User: The target is the cyclin-dependent kinases regulatory subunit.

Target sequence: MSYSQPRPRELTPQEKERIFSFREKYYYSPRYSDDHYEYRHVALPRELLKLIPSDYFTENGTFKILTEEEWRGQLGITQSLGWAHYDCHAPEPHILLFRRAKN

Starting antibody Fv, numbered sequentially along each chain: VH: QVQLLESGGKLVKPGGSLRLSCAASGFTVNENYMIWIRQAPGKGLEWISYISQGTDYAIYADSLMGRFTISRDNAKNSLYLQMNSLRTEDTAVYYCARIVHKWNEYEGVYESYIHWGQGTLVTVSS VL: DIVMTQSPLSLPVTPGEPASISCRSSQSVVDPDGYSYLEWYLQKPGQSPQLLIYLASNRFSGVPDRFSGSGSGTDFTLKISRVEAEDAGVYYCMQSEEVPITFGGGTKVEIK

The predicted pose of the binder on its target:
Amino acid sequence: MSYSQPRPRELTPQEKERIFSFREKYYYSPRYSDDHYEYRHVALPRELLKLIPSDYFTENGTFKILTEEEWRGQLGITQSLGWAHYDCHAPEPHILLFRRAKN
Amino acid sequence: QVQLLESGGKLVKPGGSLRLSCAASGFTVNENYMIWIRQAPGKGLEWISYISQGTDYAIYADSLMGRFTISRDNAKNSLYLQMNSLRTEDTAVYYCARIVHKWNEYEGVYESYIHWGQGTLVTVSS
Amino acid sequence: DIVMTQSPLSLPVTPGEPASISCRSSQSVVDPDGYSYLEWYLQKPGQSPQLLIYLASNRFSGVPDRFSGSGSGTDFTLKISRVEAEDAGVYYCMQSEEVPITFGGGTKVEIK
């Protein structure tokens, strides 16, 4: 997996506390799959987008492809190990698309 | 064949430092979640730290109080644990381990489990 | 952190008799994918732990069918239908739903 540079900054403890207070509102989709990957998506509350530093986003307003540190450590997305953020959902910038290899 | 081989465990005085190594073969350390787990003599298993695949993101047990650092060397396909300010309660067998993620086509589930190394003994004593 | 509590601490068993080990988590170990990320390991004397059960109830390849796991959410059980001498050792439950990964305190199974 190749990540764009430079990476987004770490959140301050205060920012993380505010963002983590929204974790109960995160929506985790059921899994779906093809022959090669298992998938799921996570939708964040839209009001959270204003709290996240702009360097987490591309010029088009969608999330950059995030590392586990960024989506788990900074944004508080809680799911089992092995999931990788692999794409953005352009029409809905608050949705992160995750996959894990079946092989 | 897949192997994890720890080395570097020895007798160290309190306050000392020690670096443990774990040589991996049959898989790429940077593509896997790697962990250190320890077991004090006659005691249970204690998770110490974890390092993410593909990045330096790492999490440590609170009980370490910042004294240990997990790292890897991709060129040597190896995992390390730097231990500083050692205390007698750090005496343990230290296991290098990999979290295995594998699709089980027969059960239709995503297996997740720990693949353990052999362990290396660290003794911290005056 | 999720605290894993095992009981009993020690379990002497006559060969051929059943054994049951309990594991309780301080919070749910169910992932949004619907599975309980709860594993059982056996550590025989002088050896590294060996996987028995993953996802609460699935036997790992090569594990005898006398071993079975059950439970969901916070309460889990490992059963051995007929204990054999080779089953002696310390049994651990472990959750892998949340980081940090945590283990139960262990149950020592002894053959009488």

Reply: All structures and effects on binding here are a prediction model's best guesses, not measurements.

User: Would heavy H101→F with light S96→T tighten or loosen the grip on the target?

Reply: Loosen it sharply, by prediction. Heavy H101, in CDR-H3, lies against target L81 and G82, while light S96, in CDR-L3, has no steady contact. The mutant cannot be placed reliably on the target, and either substitution could be responsible.

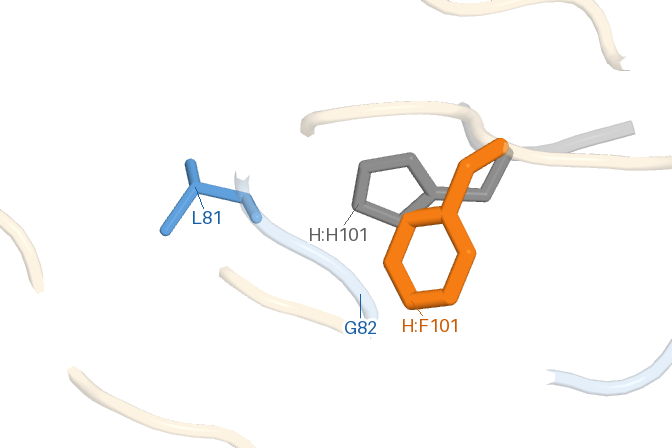
Heavy H101→F overlaid on the earlier pose near target L81 and G82, with the old side chain gray, the new one orange and target residues blue. Throughout, dashed lines are the polar contacts of just the one model drawn; a bond that most other predictions lack is treated as absent in the text.

User: Is light D31→N with light Y37→V deleterious to binding?

Reply: Yes, it is predicted to be highly deleterious. Both CDR-L1 residues hold target S80, light D31 by hydrogen bonds to its side chain and backbone, and light Y37 by resting against it. The mutant has no dependable pose, perhaps because losing a charge and a ring undermines that hold.

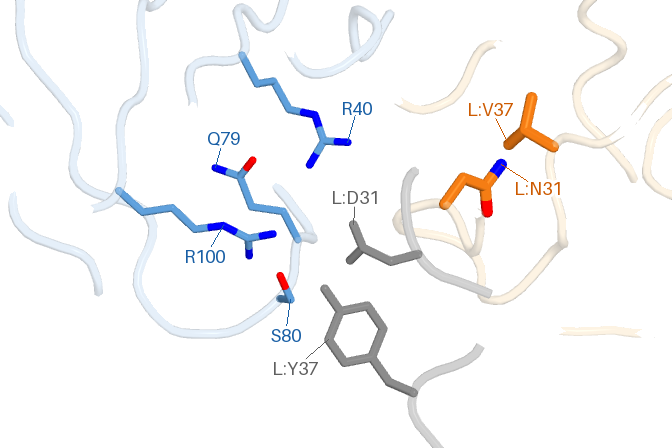
Light D31→N and Y37→V near target R40, Q79, S80 and R100.

User: Does heavy T55→V with light Y37→N weaken the interaction?

Reply: Yes, the computed interaction is far weaker, with no settled placement. Heavy T55, in CDR-H2, touches target T67, and valine keeps its shape but lacks its hydroxyl. Light Y37 again loses the ring that meets target S80, which makes it a suspect, though an unproven one.

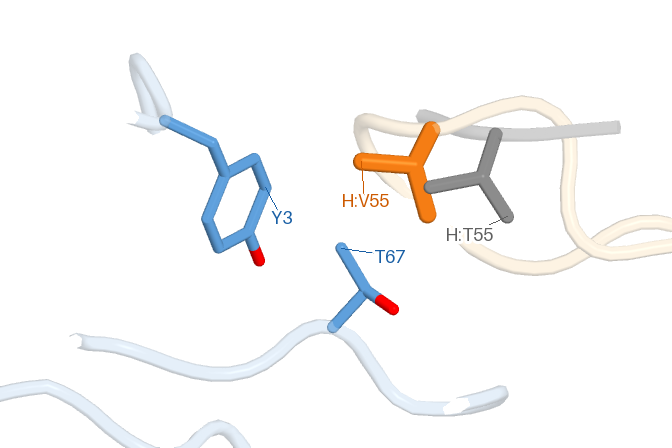
Heavy T55→V near target Y3 and T67.

User: After heavy Y110→D and light D31→I, does the antibody bind more or less avidly?

Reply: Less avidly, the model suggests. Heavy Y110, in CDR-H3, leans on target R100 and hydrogen-bonds to the backbone of target A101. Aspartate has much less reach, and isoleucine cannot reproduce light D31's side-chain hydrogen bonds to target S80. Either loss might explain why the pose becomes uncertain.

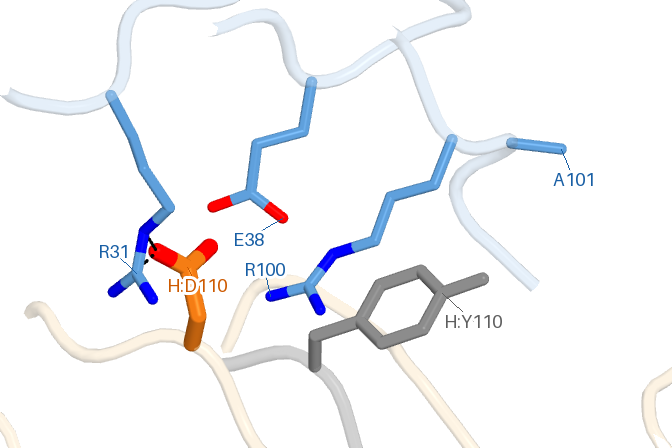
Heavy Y110→D near target R31, E38, R100 and A101.

User: Would heavy S52→I with light Y37→H tighten or loosen the grip?

Reply: It is expected to loosen it greatly, leaving no trustworthy pose. Heavy S52, in CDR-H2, hydrogen-bonds to target E68, which isoleucine's side chain cannot do. Histidine also offers target S80 a smaller ring than light Y37 does.

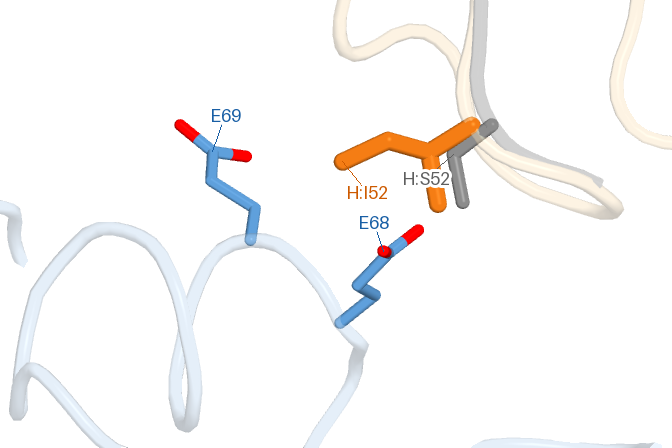
Heavy S52→I overlaid on the earlier pose near target E68 and E69.

User: Is heavy S52→Q with light E98→H deleterious to binding?

Reply: No, it is predicted to be strongly advantageous, and this mutant becomes the best design so far. The pose shifts, and heavy Q52 hydrogen-bonds to target Y3, whereas the serine bonded to target E68. Light position 98, in CDR-L3, goes from no steady contact to grazing target R72 and T78.

Heavy N32 gains a hydrogen bond to target N103, and heavy G54 pairs backbones with target M1. Heavy Y33 trades its packing against target E68 for target G82, while heavy H101 stops lying against target L81 and G82. A longer polar side chain at heavy 52 may suit a pose that engages both ends of the target chain, but the two substitutions cannot be credited separately.

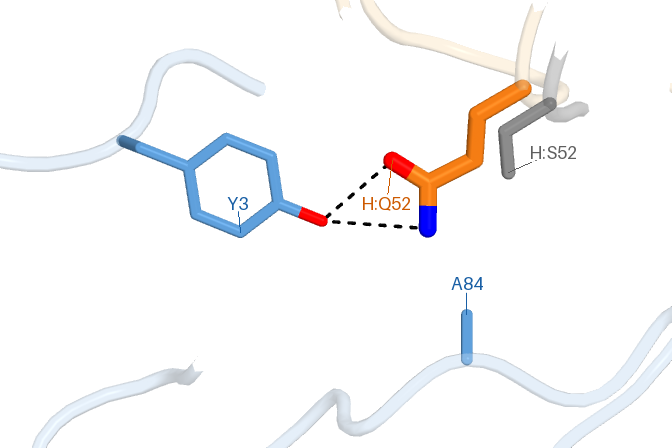
Heavy S52→Q near target Y3 and A84, with the old binder overlaid on the new pose.

User: Does heavy Y33→F with light D33→E weaken the interaction?

Reply: Yes, the modelled interaction falls far below that of the best design so far. Heavy position 33, in CDR-H1, still touches target G82 without its hydroxyl. Light E33, in CDR-L1, keeps the aspartate's salt bridge to target R31 and adds one to target R40, and light E97 gains contact with target T78. However, light D31 loses its hydrogen bond to the target S80 backbone, and light Y37 loses one to target R31. The longer acid may unsettle its loop, though the missing hydroxyl could also matter.

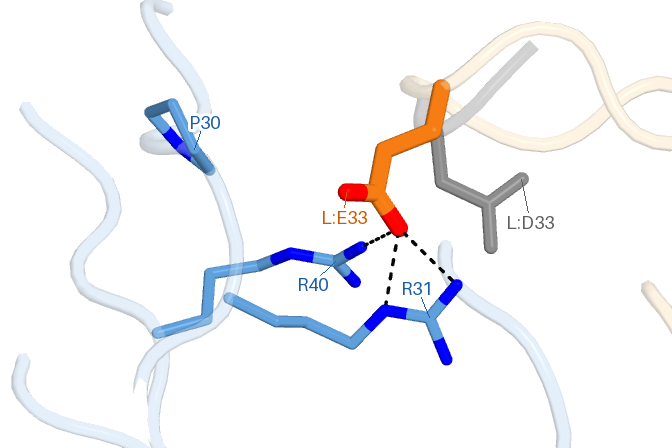
Light D33→E near target P30, R31 and R40.

User: After heavy Y50→Q and light D33→Y, is binding more or less avid?

Reply: Much less avid, according to the prediction, and the placement is unreliable. Heavy Y50, in CDR-H2, has no steady contact in the best design so far. Tyrosine at light 33 cannot form the salt bridge to target R31, which seems the more direct explanation.

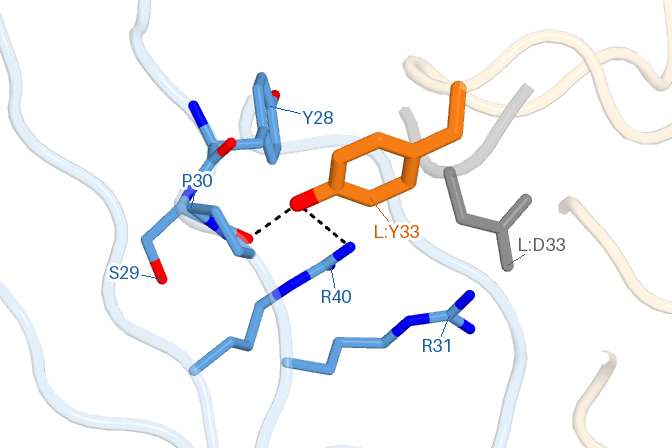
Light D33→Y near target Y28, S29, P30, R31 and R40.

User: Would heavy V100→T with heavy H101→R tighten or loosen the grip?

Reply: Loosen it, in the model. Either residue at heavy 100 only brushes target N103. Heavy R101 keeps the histidine's present contacts, namely hydrogen bonds to the target L81 backbone and target N103, and packing against target R100. But it brings a positive charge close to that arginine, and repulsion plausibly outweighs a new contact between heavy R98 and target N103.

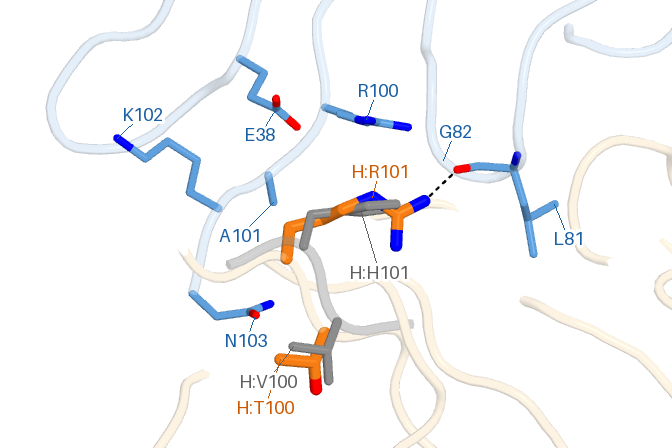
Heavy H101→R and V100→T near target E38, L81, G82, R100 and N103.

User: Is light P32→L with light Y37→R deleterious to binding?

Reply: Yes, severely so by prediction, with no convincing pose. Light P32 nestles against target Y28 and Q79, while light Y37 touches target S80 and hydrogen-bonds to target R31. Leucine removes proline's constraint on the loop, and arginine adds positive charge to an already basic patch. Either could hurt.

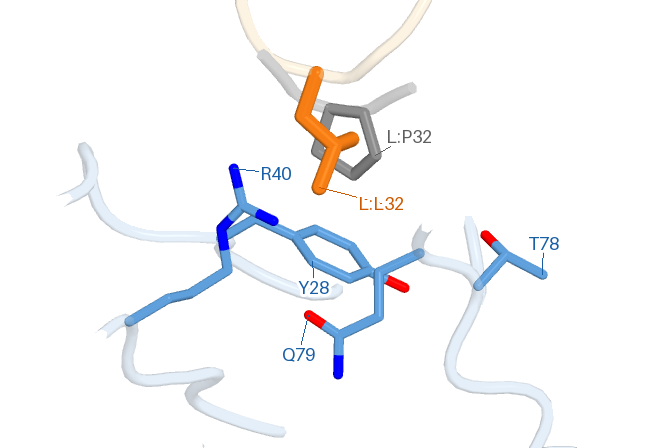
Light P32→L near target Y28, R40, T78 and Q79.

User: Does light D33→G with light S96→D weaken the interaction?

Reply: Yes, the predicted interaction weakens greatly. Glycine gives up the salt bridge to target R31 and only skims target P30. Light S96 pairs backbones with target L81, whereas the aspartate just grazes target S80. The pose shifts, so that heavy Q52 bonds to target E68 instead of Y3, and heavy Y50 bonds to target R72. The bonds from heavy N32 to target N103 and heavy G54 to target M1 disappear, and the new contacts apparently fail to compensate.

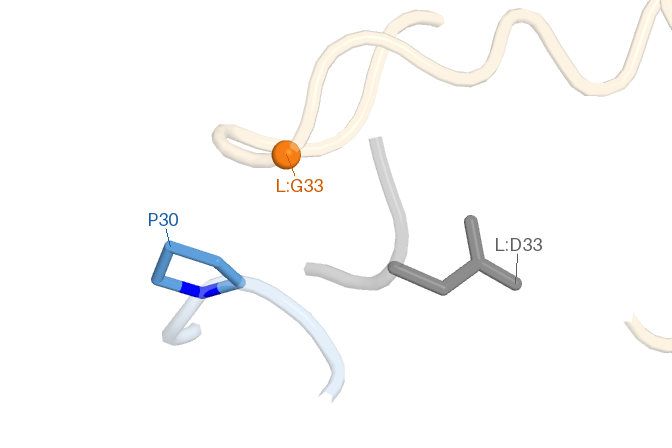
Light D33→G near target P30, with the old binder overlaid on the new pose.

User: After heavy G54→R and heavy Y57→T, is binding more or less avid?

Reply: Far less avid, as computed. In CDR-H2, heavy R54 keeps the backbone bond to target M1 but sits near the like-charged target R99. Heavy Y57 spans target Y3, T67 and E68 and hydrogen-bonds to the target E69 backbone, whereas threonine reaches only target T67. Heavy T55 also loses contact with target M1. Repulsion and lost coverage are both plausible causes, despite new contacts from heavy Y33 to target E68 and heavy Y110 to target S33.

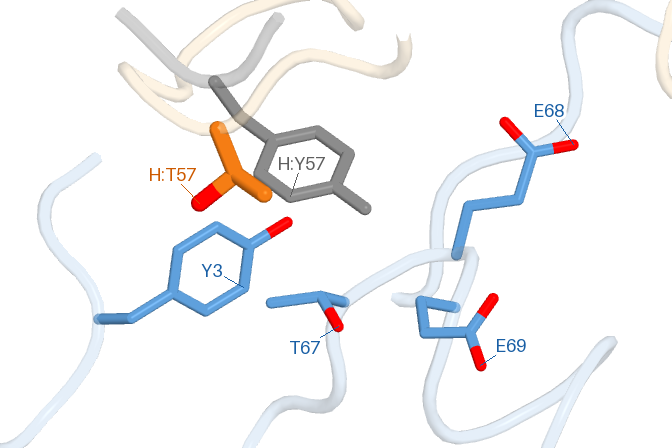
Heavy Y57→T near target Y3, T67, E68 and E69.

User: Would heavy I99→S with heavy H101→L tighten or loosen the grip?

Reply: The prediction is a looser grip. Heavy I99, in CDR-H3, rests on target L81 and bonds through its backbone to target N103, while serine scarcely reaches either. Heavy L101 keeps its contacts with target R100 and N103 but loses the hydrogen bond to target L81. Heavy V100 gains contact with target N103, and light Y37 loses its bond to target R31. The new pair may simply fit this surface less well.

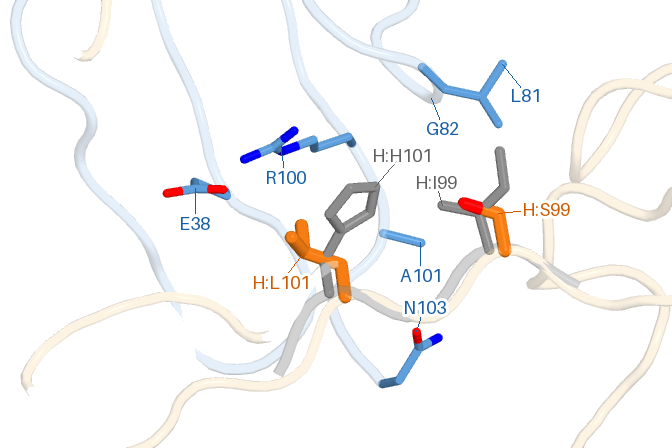
Heavy H101→L and I99→S near target E38, L81, G82, R100 and N103.

User: Is heavy I99→A with heavy H101→F deleterious to binding?

Reply: No, it is predicted to be advantageous, and both substitutions join the best design so far. Heavy A99 gives up packing against target L81 but keeps the backbone bond to target N103. Heavy F101 loses the hydrogen bond to target L81, retains those to target N103, and lies against target G82 and R100. Heavy Y110 gains contact with target R31 and hydrogen bonds to target E38 and R100, although light Y37 loses its bond to target R31.

A flat, uncharged ring may suit the exposed backbone at target G82 and the flank of target R100, with alanine perhaps making room. Phenylalanine at heavy 101 fares badly in the starting design alongside light S96→T, so its value seems to depend on the pose or the accompanying substitution.

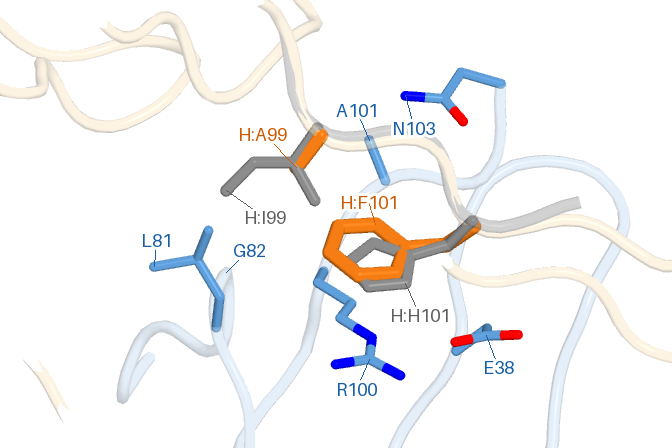
Heavy H101→F and I99→A near target E38, L81, G82, R100 and N103.

User: Does heavy I35→L with light D33→S weaken the interaction?

Reply: Yes, it is expected to weaken it drastically, and no reliable pose emerges. Heavy I35, in CDR-H1, has only glancing contact with target L81. Serine at light 33 removes the salt bridge to target R31, the likelier cause, though the leucine is not cleared.

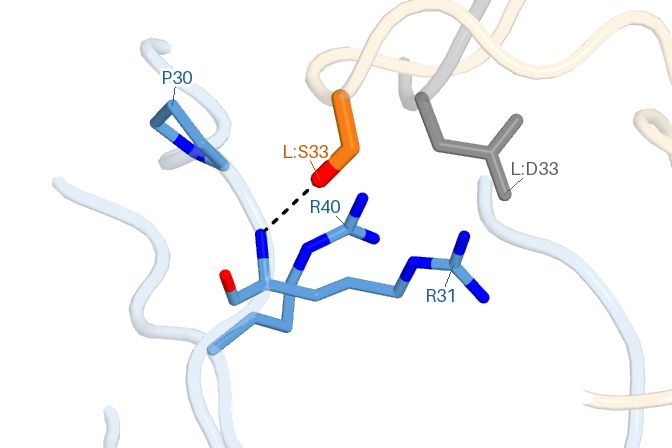
Light D33→S near target P30, R31 and R40.

User: Which design is best overall?

Reply: The one carrying heavy S52→Q, I99→A and H101→F with light E98→H. It has a confidently modelled interface and is predicted to bind far better than the start.

Final sequence: VH: QVQLLESGGKLVKPGGSLRLSCAASGFTVNENYMIWIRQAPGKGLEWISYIQQGTDYAIYADSLMGRFTISRDNAKNSLYLQMNSLRTEDTAVYYCARAVFKWNEYEGVYESYIHWGQGTLVTVSS VL: DIVMTQSPLSLPVTPGEPASISCRSSQSVVDPDGYSYLEWYLQKPGQSPQLLIYLASNRFSGVPDRFSGSGSGTDFTLKISRVEAEDAGVYYCMQSEHVPITFGGGTKVEIK

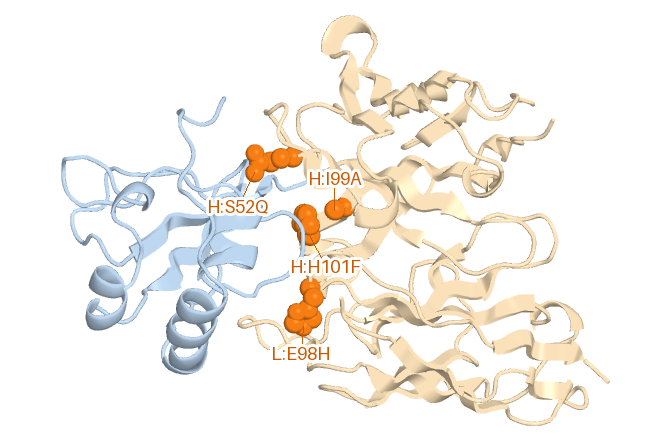
The final complex, with the target pale blue, the binder pale orange and side chains that differ from the start as orange spheres.

User: What does this target want from a binder?

Reply: The predictions favor short acids facing its basic patch, with light D31 pairing with target R40 and light D33 with target R31. Light P32 fits against target Y28 and Q79, and light Y37 meets target S80 and R100. Every mutant altering one of these four fares worse, though always with a second substitution present. Light S96 and E97 add hydrogen bonds to the backbone of target L81 and S80.

On the heavy chain, they favor tyrosines at 33, 50 and 57 around target E68, a long polar Q52 reaching target Y3, and G54 against target M1. In CDR-H3, they favor a small A99 together with an aromatic F101, both bonding through their backbones to target N103, and Y110 bridging target E38 and R100.

They argue against placing positive charge near target R99 or R100, shrinking the interface tyrosines, and lengthening or neutralizing light D33. An extra salt bridge alone is no guarantee of better predicted binding.